The target is the bacterial flagellar protein FlgN: MSDALVDKLLESFDELDRCIAVTKEVLGNKKGVPEDVVSRVNQYSDIVSKQRSLAEELRSHITGQNWSEVARHVKLINGLSTMIRDDAQAILSGAYNTVSSEKAEELLS

The starting nanobody, numbered sequentially along its chain: QVKLQESGGGLVQPGESLTLSCAVSVRISGISQMGWYRQAPGKQREMVASIARSGLEIYLDSVKGRFTVSRDNTKNTVKLQMNSLKPEDTAIYYCNAAFFRRGRVEDYWGQGTQVTVSS

A model of the two together, with the target as the first chain:
Amino acid sequence: MSDALVDKLLESFDELDRCIAVTKEVLGNKKGVPEDVVSRVNQYSDIVSKQRSLAEELRSHITGQNWSEVARHVKLINGLSTMIRDDAQAILSGAYNTVSSEKAEELLS
Amino acid sequence: QVKLQESGGGLVQPGESLTLSCAVSVRISGISQMGWYRQAPGKQREMVASIARSGLEIYLDSVKGRFTVSRDNTKNTVKLQMNSLKPEDTAIYYCNAAFFRRGRVEDYWGQGTQVTVSS
């Protein structure tokens, strides 16, 4: 595993940031959006910041050949990406508040 | 209960190809990441290839360009195409499924399938 893995993950975070920005813009143009939906979307940037930190830690784990920690970080990063994309897709399609509030609290606690 | 069953391992000569397959007992569309790991005697288990629900593929540097991971949501399988096999690829290969639930990763593992590349 090399720095190319980290670069690929960082690139995917740029895509996620764009997804978040689109979601925020759509919400900003709507009235009557529940406050917990707005709060949840505003927290996505903090989650992506955590993902970036996990990806930077991978550099040390790769250098140290700690492959179990590399795998654990990648799984967590991909899980967080999946959660954000699923929630954003639900919001953009108008399906607010499926299971999203519980997920956000778990991630920030 | 999530069950993973690998198949396709065996004994081959250098330069040959194998396809590993992993049948999953639940719908794989709900799994955040699927992947293949390997462990040679006396070595740590290492991630060989992974494919995220988004389609993002990640490979161990030494297998890049030779191995391809793929998923078939219709057949509920994940596959590893292994081309240009080398003796260094000899290991037990494990299928892995990672779920993301309640803020945590939950891992499930297959029993493993032996791949032996001999000169």

However plausible they may look, all the structures and binding effects here were computed rather than measured.

The first trial swapped V to Y at position 105, in the binder's CDR3, where the valine rested against the target's helical residues K75 and L76. The binder with this swap was expected to bind much less avidly than the starting design. No reliable complex emerged, perhaps because the ring needed more room than the helix left.

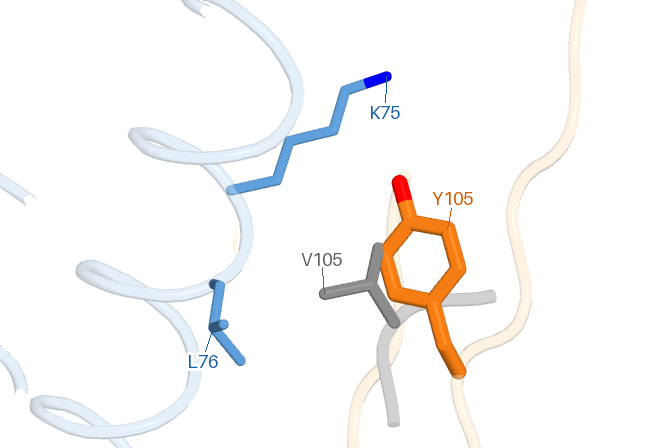
V to Y at position 105 near target K75 and L76, with the old side chain gray, the new one orange and target residues blue. Throughout, dashed lines are the polar contacts of just the one model drawn; the discussion ignores those that don't recur across predictions.

The second trial swapped G to L at position 103, a CDR3 glycine that grazed the target's E106 and L107. The predicted consequence for complex formation was a large loss. The binder had no convincing placement. The loop may have needed glycine's small size or its freedom to bend.

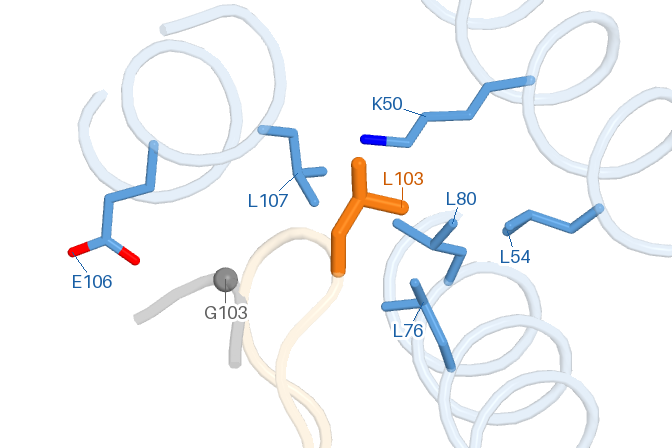
G to L at position 103, amid target K50, L54, L76, L80, E106 and L107.

Next came D to Q at position 107 of CDR3. The aspartate lay against the target's K75 and formed a salt bridge with it. The modeling suggested that this swap greatly loosened binding. No dependable pose was found. Glutamine can still form hydrogen bonds, but it is longer and neutral, so the lysine probably missed its countercharge.

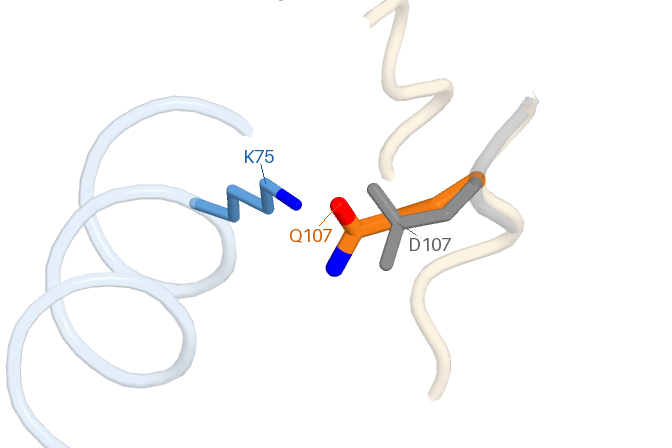
D to Q at position 107, beside target K75.

The fourth trial swapped N to S at position 96, where the CDR3 asparagine made a hydrogen bond to that same target K75. This binder was expected to bind far less avidly than the best design so far, still the starting one. Its position on the target was uncertain. Serine is also polar, but may have been too short to reach the lysine.

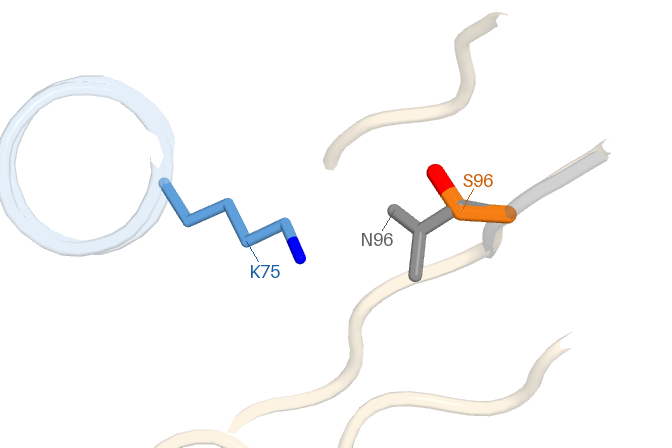
N to S at position 96, beside target K75.

The fifth trial swapped G to P at position 103, returning to the glycine that brushed the target's E106 and L107. For complex formation, the prediction was a heavy loss. Again there was no trustworthy pose. Proline and leucine both add bulk and restrict the backbone relative to glycine, and either effect could have disturbed the loop.

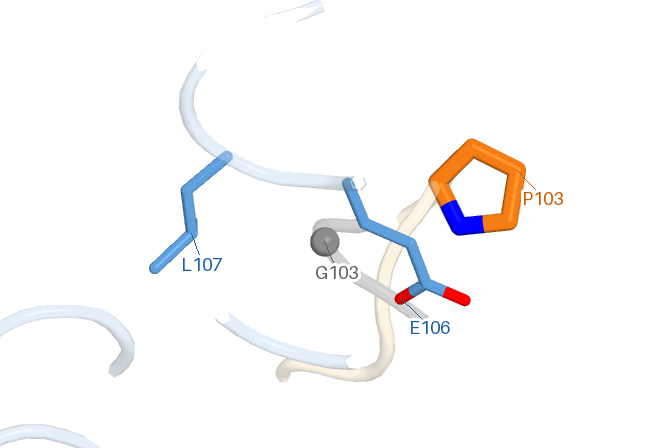
G to P at position 103, near target E106 and L107.

Then came A to P at position 52, in CDR2, where the alanine's methyl group sat against the target's N78. The calculation suggested that the swap loosened binding considerably. It gave no clear binding arrangement. Proline's ring might have crowded this close contact or distorted the backbone beneath it.

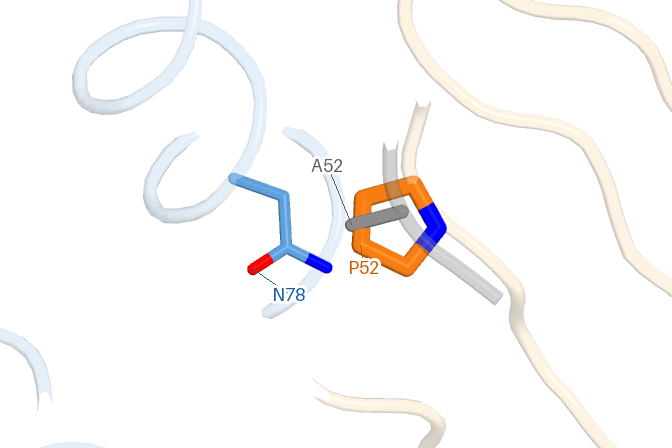
A to P at position 52, next to target N78.

The seventh trial swapped I to F at position 58. This CDR2 isoleucine nestled against L5 and L9, on the helix near the target's N terminus. The variant was predicted to bind much less avidly than the best design so far. It could not be placed reliably. Both side chains are hydrophobic, so the likely problem was shape, with a flat ring fitting poorly where a branched chain had sat.

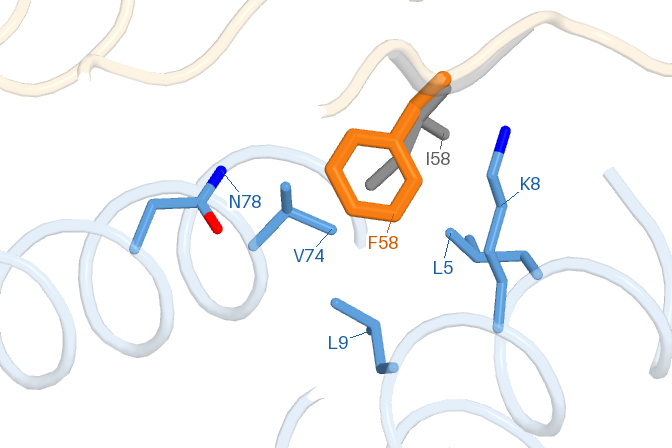
I to F at position 58, among target L5, K8, L9, V74 and N78.

The eighth trial swapped V to W at position 105, revisiting the valine against the target's K75 and L76. The computed effect on complex formation was a large loss. No credible pose resulted. Together with the tyrosine, this suggested that the spot had room for a compact side chain but not a big aromatic one.

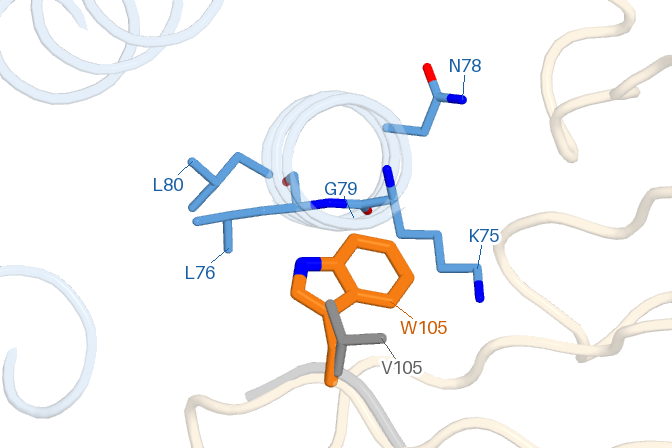
V to W at position 105, with target K75, L76, N78, G79 and L80.

In CDR1, the ninth trial swapped S to I at position 32, where the serine touched the target's T82. The modeled complex suggested that binding was essentially unchanged, and the swap was not kept. The pose shifted, the isoleucine lay against the target's K75 and G79 instead, and the binder's D61 lost its packing against target M1. The new contacts seemed simply to make up for the old ones.

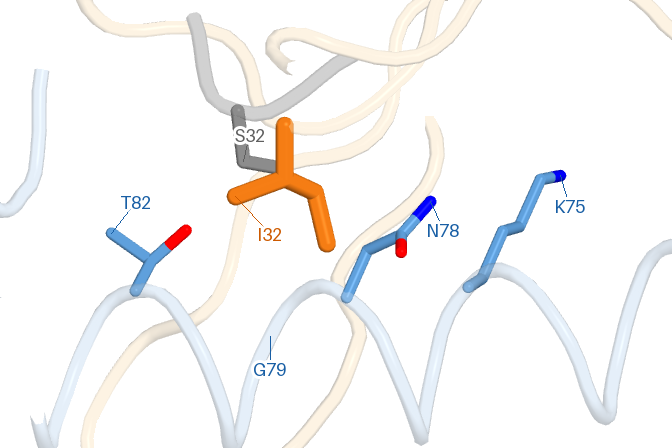
S to I at position 32, with target K75, N78, G79 and T82.

The tenth trial swapped A to F at position 52, the alanine that sat on the target's N78. This binder was expected to bind far less avidly than the best design so far. Its placement was unresolved. Phenylalanine and proline both take more space than alanine, so CDR2 probably approached the helix too closely for either.

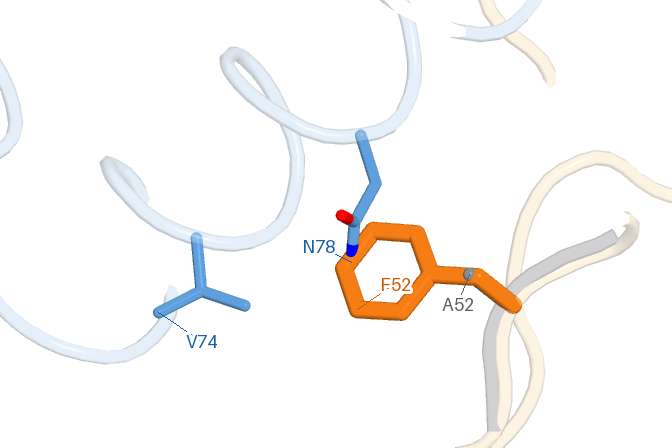
A to F at position 52, near target V74 and N78.

Next was F to Q at position 100. This CDR3 ring covered a nonpolar patch made of the target's L76, G79, L80, M83 and L107. The predicted consequence for complex formation was a severe loss. No well-defined complex remained. A polar amide was presumably a poor substitute for a broad hydrophobic ring on that surface.

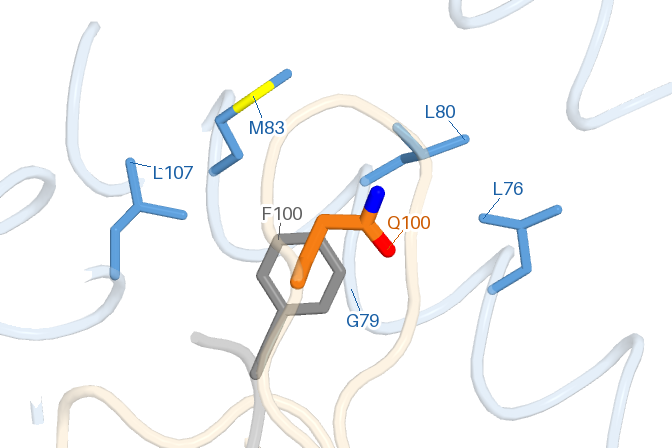
F to Q at position 100, with target L76, G79, L80, M83 and L107.

The twelfth trial swapped R to N at position 102, a CDR3 arginine that only skimmed the target's E106. The modeling suggested that this loosened binding, though less drastically than the earlier losses. The pose was uncertain here too. Arginine's positive charge may have attracted the nearby glutamate even without a steady salt bridge.

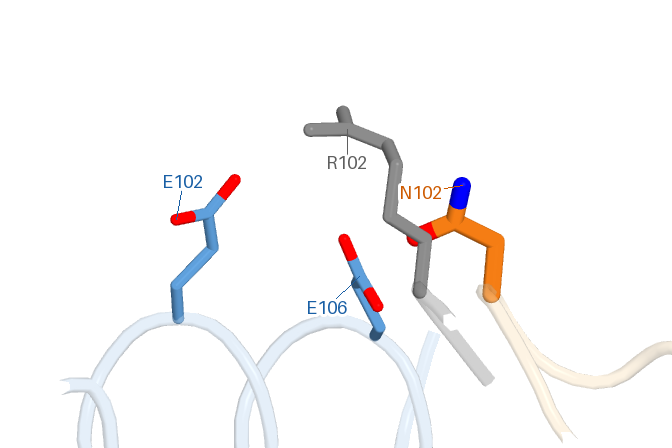
R to N at position 102, near target E102 and E106.

The thirteenth trial swapped E to G at position 57, where the CDR2 glutamate made only glancing contact with the target's K8. The variant was predicted to bind much less avidly than the best design so far. No reliable pose appeared, and so light a contact hardly explained that. Losing a negative charge near the lysine, or making the backbone floppier, may have contributed.

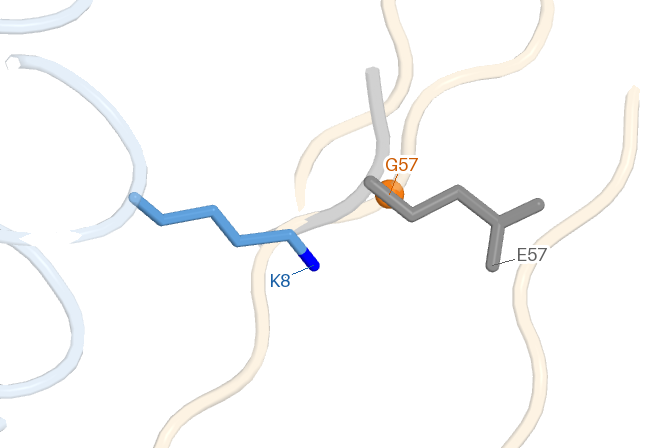
E to G at position 57, near target K8.

Then came R to K at position 53. This CDR2 arginine leaned on the target's T82 and formed a salt bridge with its D86. For complex formation, the computed result was a large loss. The binder found no settled position. Lysine kept the charge, which suggested that arginine's reach and its flat, hydrogen-bonding tip mattered as well.

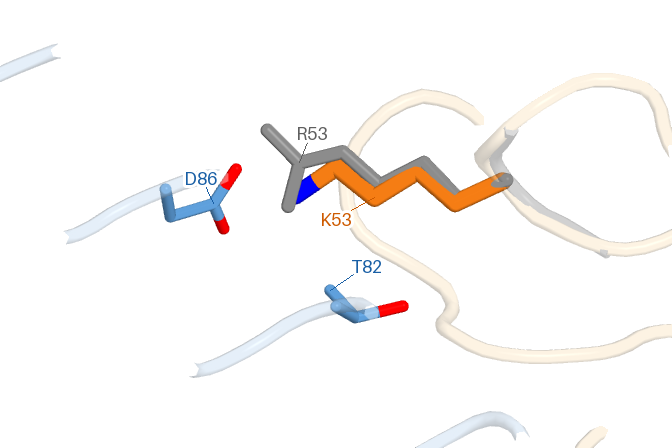
R to K at position 53, with target T82 and D86.

The fifteenth trial swapped Q to E at position 33, in CDR1. The glutamine rested on the target's K75 and made a hydrogen bond to its N78. The modeled complex suggested that the swap tightened binding, and this became the best design so far. The glutamate kept both contacts, although the binder's D107 no longer packed against K75. The likely benefit was a negative charge beside the lysine, added with almost no change in shape.

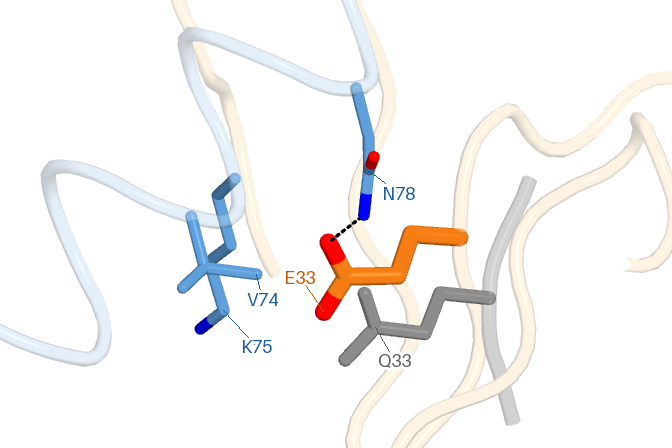
Q to E at position 33, with target V74, K75 and N78.

With E33 in place, the sixteenth trial swapped S to N at position 54, a CDR2 serine that brushed the target's R85. This binder was expected to bind about as avidly as the best design so far, and the swap was set aside. The asparagine grazed the target's S12 and R85, while the binder's F100 picked up packing against target L107. At this edge of the interface, one small polar residue seemed as good as the other.

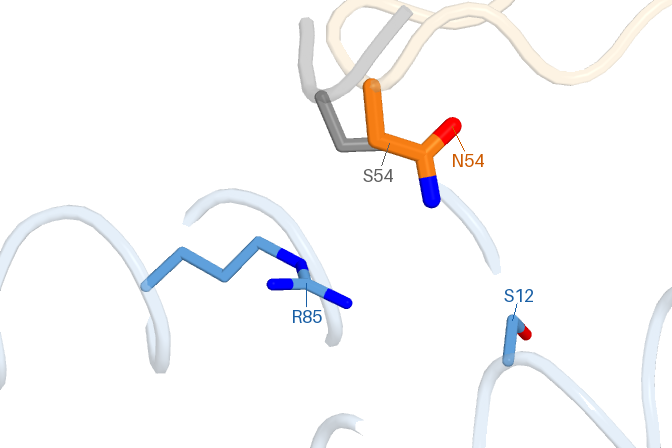
S to N at position 54, near target S12 and R85.

The seventeenth trial, also on the E33 design, swapped Y to E at position 59. This CDR2 tyrosine had no lasting contact with the target. The predicted consequence for complex formation was a large gain, and the swap was carried forward. The glutamate formed a salt bridge with the target's K8, and the binder's Q44 came to rest against target W67. The new charge pair probably drove the gain, at a position with no steady contact to lose.

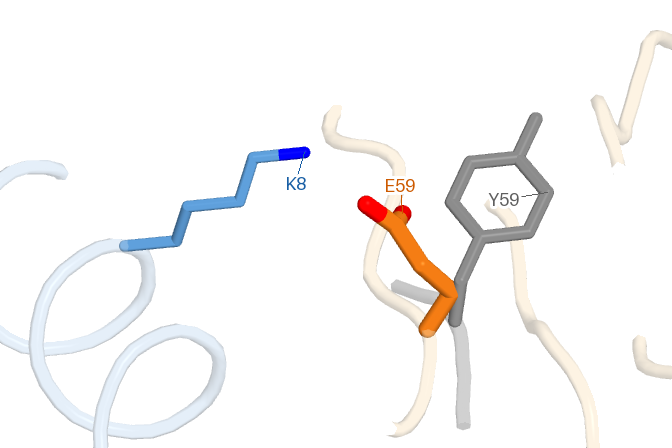
Y to E at position 59, beside target K8.

On the design carrying E33 and E59, the eighteenth trial swapped S to V at position 50, where the CDR2 serine lightly touched the target's V74 and N78. The modeled complex suggested that this tightened binding, and the swap was kept. The valine only grazed V74, but the binder's Y37 gained a hydrogen bond to target K75, and its R53 gained packing against target T82. Valine's own contact explained little, so it may have helped by subtly reseating the binder.

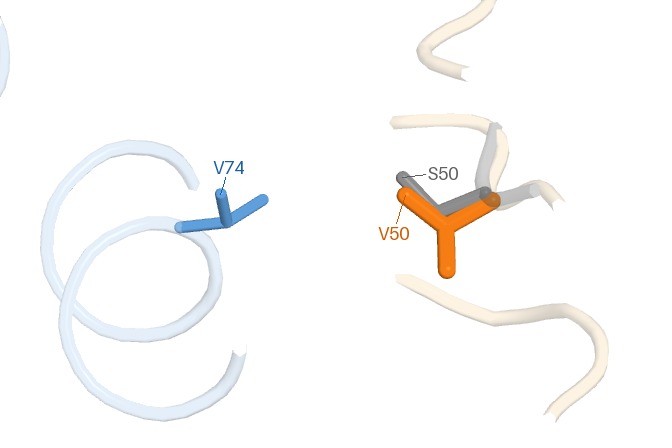
S to V at position 50, near target V74.

The best design overall carried Q to E at position 33, S to V at position 50 and Y to E at position 59. It had a confidently modeled interface and was predicted to bind far more tightly than the starting nanobody.

Its sequence was: QVKLQESGGGLVQPGESLTLSCAVSVRISGISEMGWYRQAPGKQREMVAVIARSGLEIELDSVKGRFTVSRDNTKNTVKLQMNSLKPEDTAIYYCNAAFFRRGRVEDYWGQGTQVTVSS

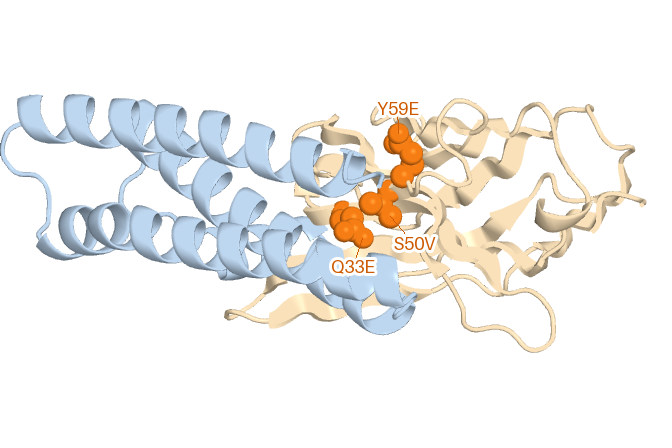
The whole final complex, with the target pale blue, the binder pale orange and the side chains that differ from the start as orange spheres.

What the predictions favored against FlgN was, first, acidic and polar partners for two helical lysines. The target's K75 was surrounded by the binder's E33, D107, N96 and Y37, and its K8 paired with the binder's E59. The target's D86 called for the opposite charge, supplied by arginine rather than lysine at binder position 53.

They also favored hydrophobic side chains of matching shape: the binder's F100 on the target's G79, L80 and M83, and its I58 on the target's L5 and L9. Small residues were preferred at binder positions 52, 103 and 105, and valine over serine at 50, while positions 32 and 54 each tolerated the alternative tried.

The changes to avoid, by these predictions, were extra bulk or proline in tight spots, a polar residue on the nonpolar patch, and shortened or neutralized partners for K75. Even lightly touching binder residues, such as E57 and R102, were better left with their charged side chains.